Substitutions in a nanobody against a DUF2922 domain-containing protein from Liquorilactobacillus

Target sequence: MKQLDLVFAGQTGQIKHHLRLNYINNSLDKETVLKAMQDITELGIFIDKKGEKLYDRPLSAQYVDKQETPIITA

Starting nanobody, numbered sequentially along the chain: QVQLQESGGGSVQAGGSLTLSCAASGYTSDTYIAGWFRQAPGKENEGVAAIISYDDTTTYADSVKGRFTISRDNAKDTVYLRMNSLKPEDTAIYYCASQEIVLPNLRTYTYWGQGTQVTVSS

Computed backbone of the complex, before any changes:
């Protein structure tokens, strides 16, 4: 199952923040992804403990494959 | 067409509690970011609390952490803000906001409620 990992800089630029989406089209183009990230930054509703935006600027976006590596199975 | 309807505002004395509701109608996606901003007279809007629908990740402004709790009803597309230990500084118009994320093609739409007044007297 593919996941789209959207990565943002926080308002101070020191910390990266991830927003991960499941059930995503595997072939979204750059313009579509960037538009969504820009909309999220413009809303600005997620605030850290210091009152600074978590999602202030888009940094990167990538598809991620999640795989489980079992250590113990029943 | 999505509409957000806030309710639950009103007047209380300091130390009191209120619960705000934000009911959404018309979402076509199970994925949304939702939360609350507030604006006091003479001040800028500030984010208060937010929640992501699919994993219930929450964030809070430092000024409300420990006193306010954001939650949602899985069945109703409704977000709640439970406000405890209210202070006069919490007096503001509270606005619900949401951002619907429509999958699989990643379209985003932003919606705002009309605002509800919360007044906390000393």
């Amino acid at each position: 199952m593919k996941q789209l990992d959207l990565v943002f800089a926080g308002q101070t630029g020191q910390i990266k923040h991830h927003l991960r989406l499941n059930y995503i089209n595997n072939s979204l183009d750059k313009e579509t992804v960037l538009k969504a990230m820009q909309d999220i930054t413009e809303l600005g509703i997620f605030i850290d403990k210091k009152g600074e935006k978590l999602y202030d600027r888009p940094l990167s976006a990538q598809y991620v494959d999640k795989q489980e590596t079992p250590i113990i199975t029943a | 067409q999505v509409q957000l309807q806030e309710s639950g505002g009103g007047s209380v004395q300091a130390g009191g509690s209120l619960t705000l509701s934000c009911a959404a109608s018309g979402y076509t996606s199970d994925t949304y970011i939702a939360g609350w901003f507030r604006q006091a007279p003479g001040k800028e809007n500030e984010g208060v609390a937010a929640i992501i629908s699919y994993d219930d990740t929450t964030t809070y402004a430092d000024s409300v952490k420990g006193r306010f709790t954001i939650s949602r009803d899985n069945a109703k597309d409704t977000v709640y803000l439970r406000m405890n230990s209210l202070k006069p500084e919490d007096t503001a118009i509270y606005y619900c906001a949401s951002q619907e994320i429509v999958l699989p093609n990643l379209r985003t739409y932003t919606y705002w409620g009309q605002g509800t007044q919360v007044t906390v007297s000393s």

All structures and changes in binding described here are computed predictions, not measurements.

1. Problem: How does the starting nanobody respond to Thr59Val + Gln99Tyr, in CDR2 and CDR3? Solution: It ranks worse, and the parent sequence stays. Thr59 lies against target Phe46, while Gln99 hydrogen-bonds to the backbone of target Asp39 and touches Asp39, Ile40 and Leu43 along a helix. The variant cannot be placed reliably, so its contacts are unknown, and neither substitution can be blamed alone.

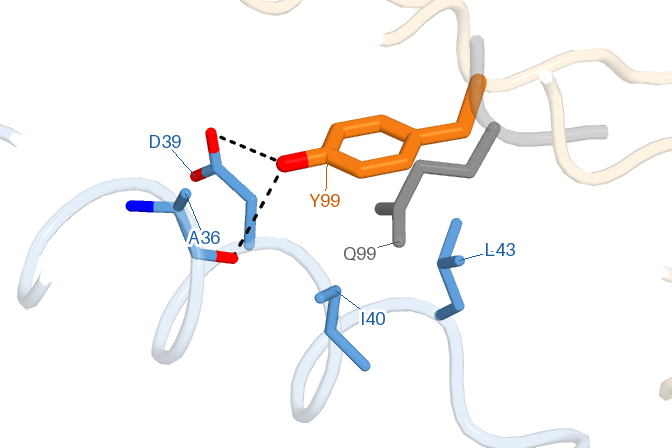
Gln99Tyr beside target Ala36, Asp39, Ile40 and Leu43, with the old side chain gray, the new one orange and target residues blue. Throughout, dashed lines are the polar contacts of just the one model drawn; a bond that most other predictions lack is treated as absent in the text.

2. Problem: What follows from Pro104Ile + Asn105Gly in CDR3? Solution: The pair is predicted to weaken binding and is dropped. Pro104 rests on target Ile24 and Asn25, with a backbone hydrogen bond to Asn25, which Asn105 also bonds. Removing proline and adding glycine may loosen the loop, but no dependable model of the complex emerges to check this.

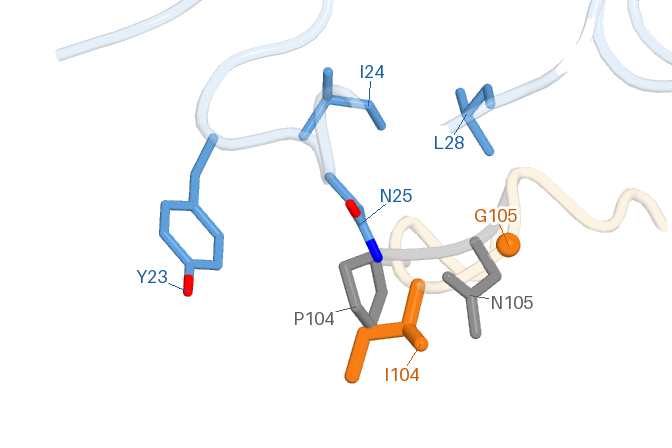
Pro104Ile + Asn105Gly near target Tyr23, Ile24, Asn25 and Leu28.

3. Problem: What does Leu106Trp do in CDR3? Solution: It scores far below the parent sequence and is discarded. Leu106 sits among target Ile24, Leu28, Val33 and Ala36, a nonpolar pocket between loop and helix. Tryptophan is probably too bulky for it, though the variant's placement is too uncertain to show a clash.

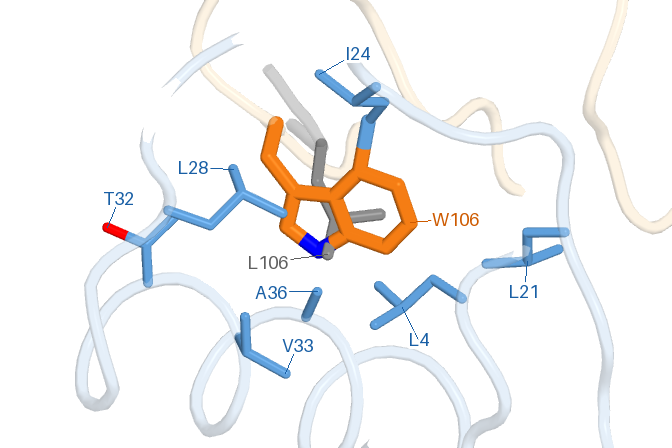
Leu106Trp among target Ile24, Leu28, Val33 and Ala36.

4. Problem: How does Ile52Phe, in CDR2, compare? Solution: It ranks better and becomes the parent sequence. Isoleucine touches only target Phe46, whereas the ring also reaches Leu19 on a strand, plausibly covering more nonpolar surface. Binder Tyr54 shifts its hydrogen bond from the target's Arg20 backbone to Asn22. Binder Thr59 gains one to the target's Ile47 backbone, and binder Phe37 leaves target Gly44.

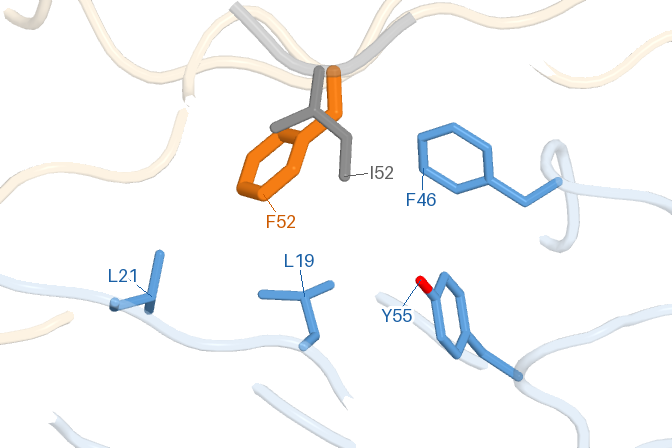
Ile52Phe with target Leu19, Leu21 and Phe46.

5. Problem: What is the effect of Asn105Ile in CDR3? Solution: It ranks about level with the parent sequence, which is retained. The hydrogen bond to target Asn25 disappears, and isoleucine merely grazes Asn25, Leu28 and Thr32. That bond seems to contribute little.

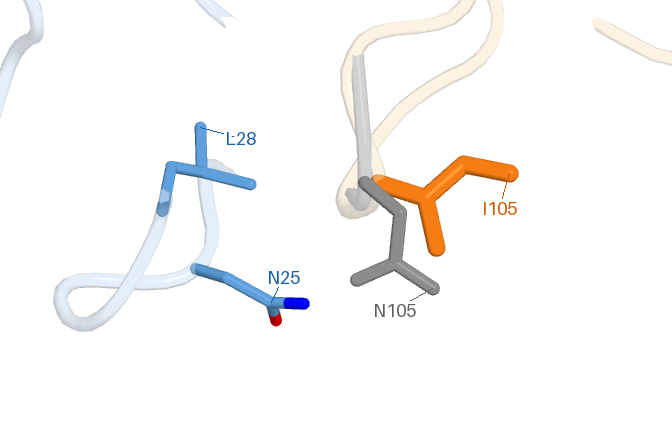
Asn105Ile near target Asn25 and Leu28.

6. Problem: What happens when Phe52Tyr adds a hydroxyl to the CDR2 ring? Solution: The substitution is expected to enhance affinity and is carried forward. The ring keeps target Leu19 and Phe46, while the residue now touches Arg20 and hydrogen-bonds to its backbone. Binder Tyr54 also gains contact with target Arg20 and a bond to Gln3. Satisfying the strand's backbone may help in this setting, although the neighbor's adjustment could matter too.

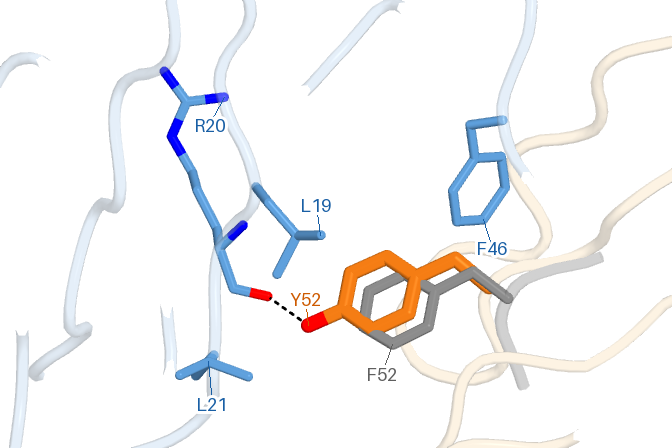
Phe52Tyr with target Leu19, Arg20, Leu21 and Phe46.

7. Problem: How does CDR3 take Gln99Thr + Leu106Val? Solution: The variant ranks far worse and is set aside. In the parent sequence, Gln99 bonds to the target's Asp39 backbone and Leu106 contacts target Leu4, Leu28, Val33 and Ala36. Both replacements are shorter and branch near the backbone, so either may fall short of its partners. No trustworthy arrangement is found to settle this.

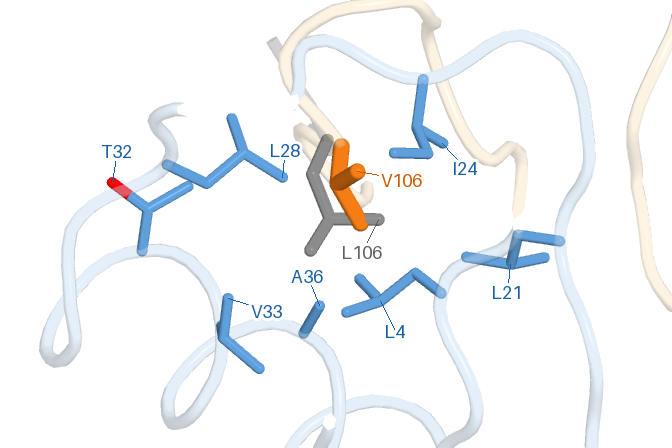
Leu106Val among target Leu4, Leu28, Val33 and Ala36.

8. Problem: What does Ile101Thr change in CDR3? Solution: It is predicted to weaken binding greatly, so Ile101 stays. Isoleucine leans on target Leu21, and the smaller, polar threonine likely suits these nonpolar surroundings poorly. With no reliable complex for the variant, an effect on the loop's own shape is also possible.

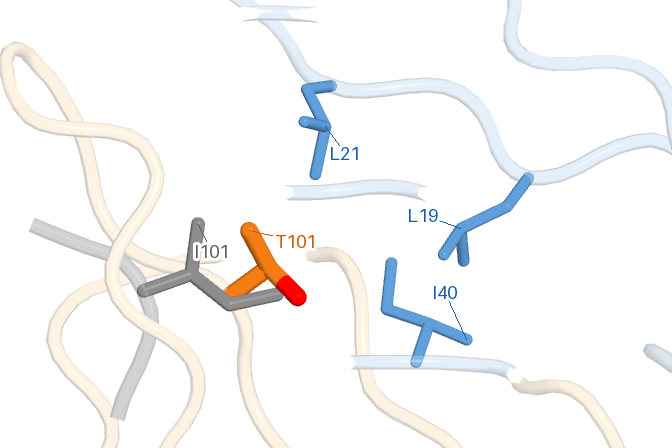
Ile101Thr near target Leu19, Leu21 and Ile40.

9. Problem: Where does Tyr54Gln + Thr108Ile, in CDR2 and CDR3, rank? Solution: It scores above the parent sequence and replaces it. Gln54 gives up tyrosine's contacts with target Gln3 and Arg20 but hydrogen-bonds to both the backbone and side chain of Asn22. Ile108 loses threonine's bond to target Asp39, still touches Ala36 and Asp39, and adds Ile40, which binder Ile33 and Gln99 leave. Binder Trp112 reaches target Leu43. An amide suits the polar strand edge and isoleucine the helix face, but their contributions cannot be separated.

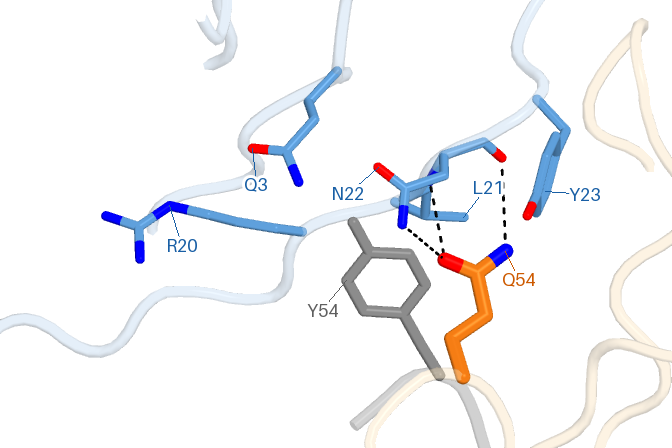
Tyr54Gln with target Gln3, Arg20, Leu21 and Asn22.

10. Problem: What comes of Ile33Phe in CDR1? Solution: Predicted binding is essentially unchanged, and the substitution is not kept. The ring adds target Leu19 and Ile40 to the existing Phe46 contact. Binder Tyr52 picks up target Leu21 and binder Thr110 picks up Leu43, but binder Gln54 and Ile101 lose Leu21, so gains and losses may cancel.

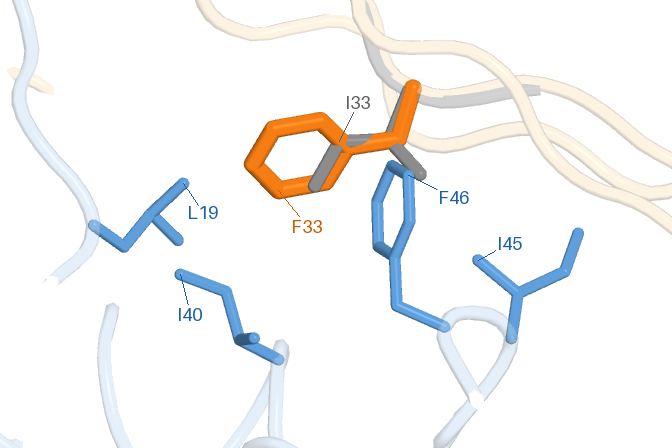
Ile33Phe among target Leu19, Ile40, Ile45 and Phe46.

11. Problem: How does Tyr52Asn fare in CDR2? Solution: It is expected to reduce affinity, and Tyr52 remains. Asparagine keeps target Phe46 but loses Leu19 and the bond to the Arg20 backbone, and binder Ile108 slips off target Ile40. Binder Gln54 takes over the Arg20 bond, which points to the missing ring as the likelier cost.

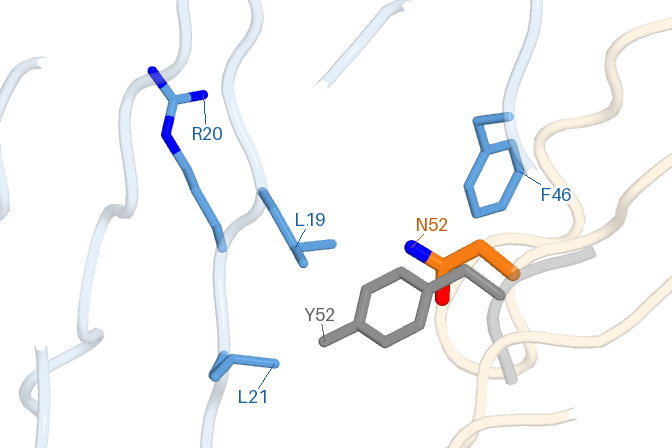
Tyr52Asn with target Leu19, Arg20 and Phe46.

12. Problem: What results from Gly35His + Thr110Tyr, in CDR1 and CDR3? Solution: The pair scores far below the parent sequence and is dropped. Gly35 only brushes target Ile45, and Thr110 only brushes target Leu43. Such light contact need not mean room for a ring. Crowding is plausible at either position, but the modelled complex is too uncertain to locate it.

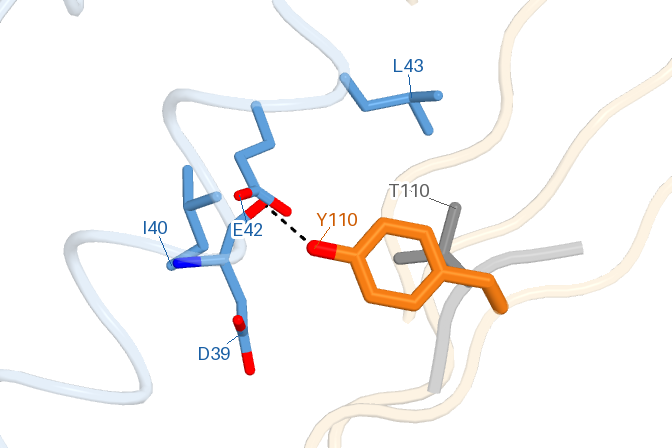
Thr110Tyr beside target Asp39, Ile40, Glu42 and Leu43.

13. Problem: With Gln54 now present, what does the reversal Tyr52Phe do? Solution: It ranks about the same, so tyrosine stays. Phenylalanine holds target Leu19 and Phe46 and adds Leu21, while binder Ile108 loses target Ile40. Binder Gln54 again takes over the bond to the target's Arg20 backbone, which may explain why the hydroxyl is dispensable here although it helped in step 6.

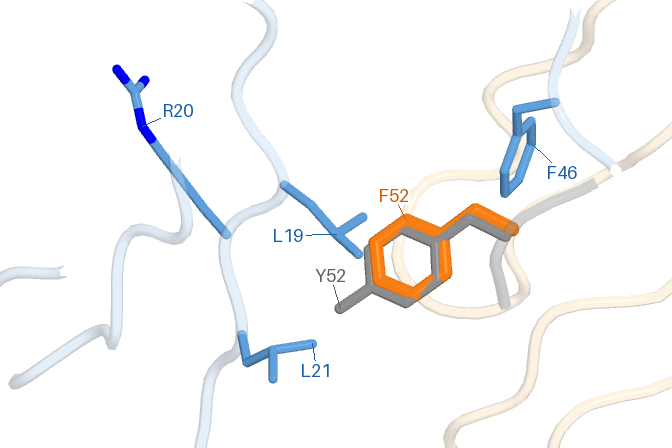
Tyr52Phe with target Leu19, Arg20, Leu21 and Phe46.

14. Problem: How does Ile33Phe + Pro104His, in CDR1 and CDR3, compare? Solution: It is predicted to strengthen binding and becomes the parent sequence. Phe33 again spans target Leu19, Ile40 and Phe46. His104 trades proline's contacts with target Ile24 and Asn25 for a hydrogen bond from its backbone to Asn26. Binder Leu103 takes up target Ile24, binder Asn105 loses its bond to Asn25, and binder Asp62 gains a backbone bond with target Lys49. Target Leu21 passes from binder Gln54 and Ile101 to Tyr52. Since Ile33Phe alone was neutral in step 10, the gain probably comes from His104 or from the combination.

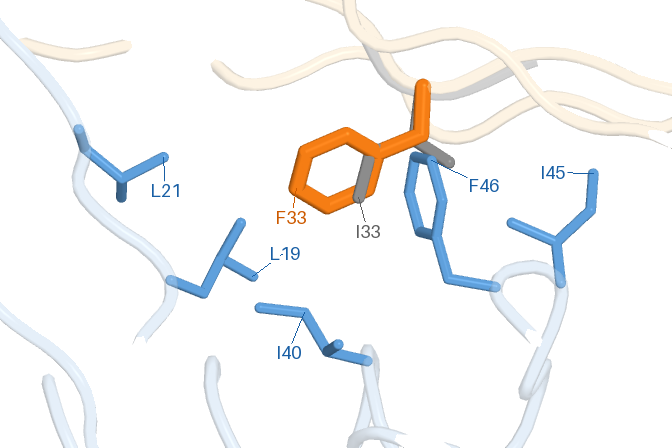
Ile33Phe among target Leu19, Leu21, Ile40 and Phe46.

15. Problem: What is the outcome of Ala50Tyr + Ile51Leu in CDR2? Solution: It ranks far worse and is not adopted. Tyr50 keeps alanine's contacts with target Ile45 and Phe46 and adds Leu54, while Leu51 loses a faint contact with Phe46. Binder Phe33, Phe37 and Tyr52 lose target Ile40, Leu43 and Leu21, respectively. The larger side chain may prop the surfaces apart, although Leu51 could share responsibility.

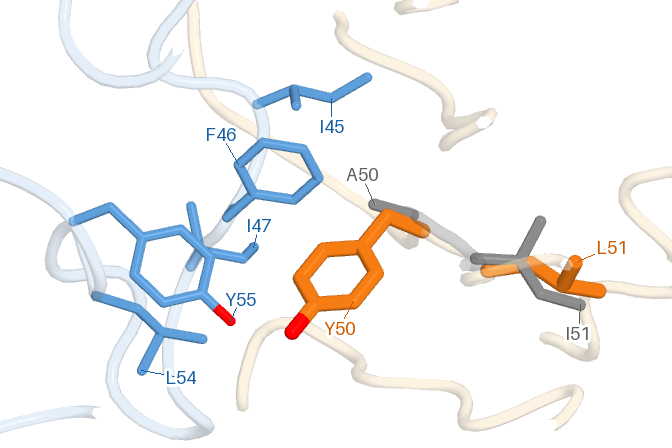
Ala50Tyr + Ile51Leu near target Ile45, Phe46 and Leu54.

16. Problem: What does Phe33Leu + Gln99Trp do across CDR1 and CDR3? Solution: A large drop in affinity is expected, and the parent sequence stands. Leu33 retains only target Phe46. Trp99 touches target Leu43 and Ile45 but lacks glutamine's bond to the Asp39 backbone. Binder Phe37 loses target Leu43, and binder Tyr52 loses Phe46. New contacts from binder Gln54 and Leu103 to target Leu21 apparently cannot offset this disturbed center.

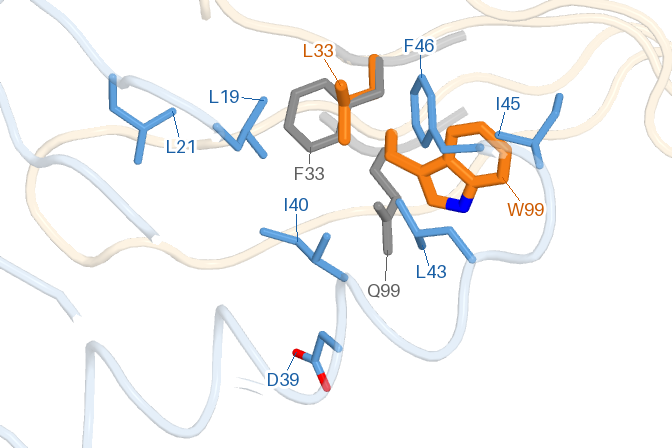
Phe33Leu + Gln99Trp with target Leu19, Asp39, Ile40, Leu43, Ile45 and Phe46.

17. Problem: How does Ile51Phe + Leu103Glu, in CDR2 and CDR3, perform? Solution: It scores far below the parent sequence and is discarded. Position 51 still just skims target Phe46. Glu103 keeps target Ile24 and adds Tyr23 and a backbone bond with Asn25, while binder Asp62 loses its bond with target Lys49. These contacts do not explain so large a fall. A charge beside Ile24 or crowding within the nanobody might contribute.

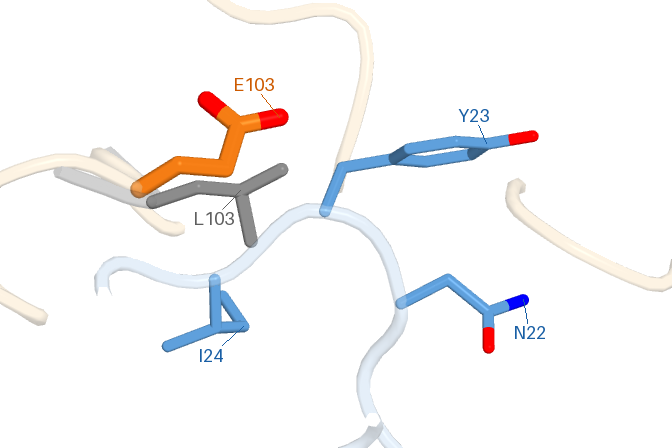
Leu103Glu beside target Asn22, Tyr23 and Ile24.

18. Problem: What follows from Ala50Thr + Asn105Leu, in CDR2 and CDR3? Solution: The pair is predicted to weaken binding sharply and is left behind, with no credible placement on the target. Ala50 fits against target Ile45 and Phe46, whereas Asn105 hardly meets target Asn26, Leu28 and Thr32. Position 105 tolerated isoleucine in an earlier parent sequence, so added bulk at 50 is the stronger suspect, though it is not tested alone.

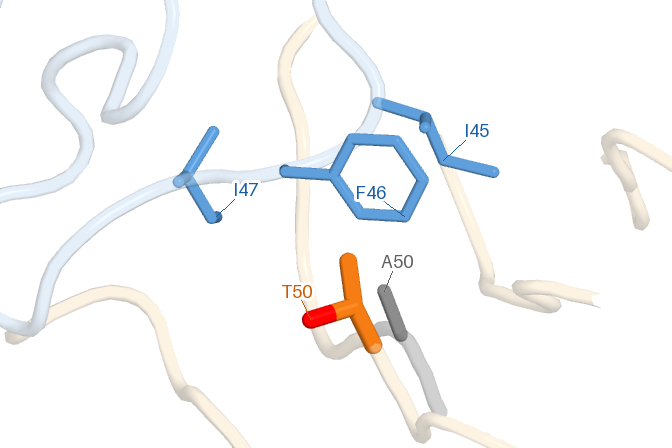
Ala50Thr against target Ile45, Phe46 and Ile47.

19. Problem: Where does Ser98Thr + Gln99Arg, in CDR3, rank? Solution: It ranks far worse, leaving the parent sequence in place. Thr98 loses serine's slight contact with target Leu43. Arg99 still touches Leu43 but bonds to its backbone instead of that of Asp39. Binder Phe33, Phe37 and Tyr52 lose target Ile40, Leu43 and Leu21, suggesting that one or both substitutions unsettle the nonpolar center.

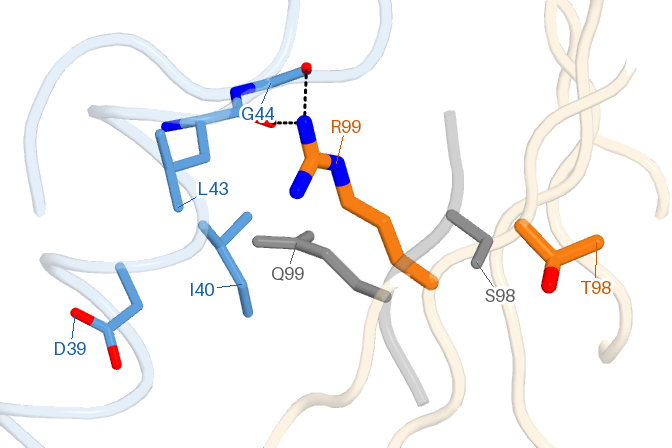
Ser98Thr + Gln99Arg near target Asp39, Ile40, Leu43 and Gly44.

The best design comes from step 14. It carries Ile33Phe + Ile52Tyr + Tyr54Gln + Pro104His + Thr108Ile and ranks far better than the start, with a confidently predicted interface.

Final sequence: QVQLQESGGGSVQAGGSLTLSCAASGYTSDTYFAGWFRQAPGKENEGVAAIYSQDDTTTYADSVKGRFTISRDNAKDTVYLRMNSLKPEDTAIYYCASQEIVLHNLRIYTYWGQGTQVTVSS

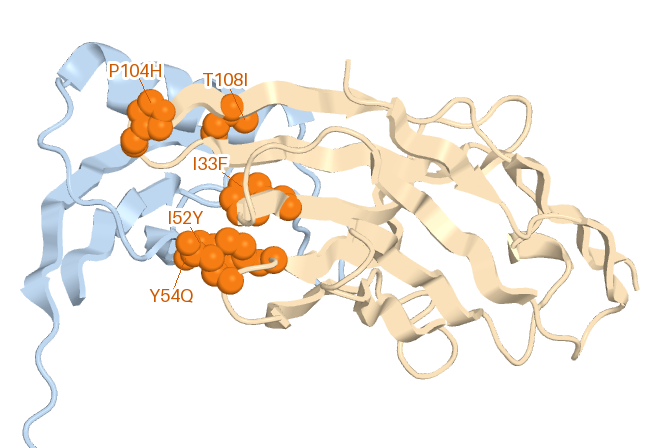
The final complex, with the target pale blue, the binder pale orange and side chains that differ from the start as orange spheres.

The predictions favor a binder that closely covers the target's nonpolar Leu19, Leu21, Ile40, Leu43, Ile45 and Phe46. On the binder, this calls for an aromatic ring at 52, with Phe37 and a small Ala50 alongside; a ring at 33 fits but gives no gain alone. Leu106 suits the pocket at target Leu28, Val33 and Ala36, and Ile108 continues along the helix. Around this center, the favored design hydrogen-bonds through binder Tyr52 and Gln54 to target Arg20 and Asn22, through Gln99 to the Asp39 backbone, and through the His104 backbone to Asn26. Binder Thr59 and Asp62 hold the target's loop at Ile47 and Lys49, while position 105 appears more forgiving.

The clearest things to avoid are tryptophan at binder position 106, threonine at 101 and a small polar residue at 52. Every variant that replaces Gln99 or enlarges Ala50 also ranks worse, as do the pairs containing His35 or Glu103, though each carries a second substitution. Added contacts are no guarantee of better predicted binding, especially when they displace the existing nonpolar fit.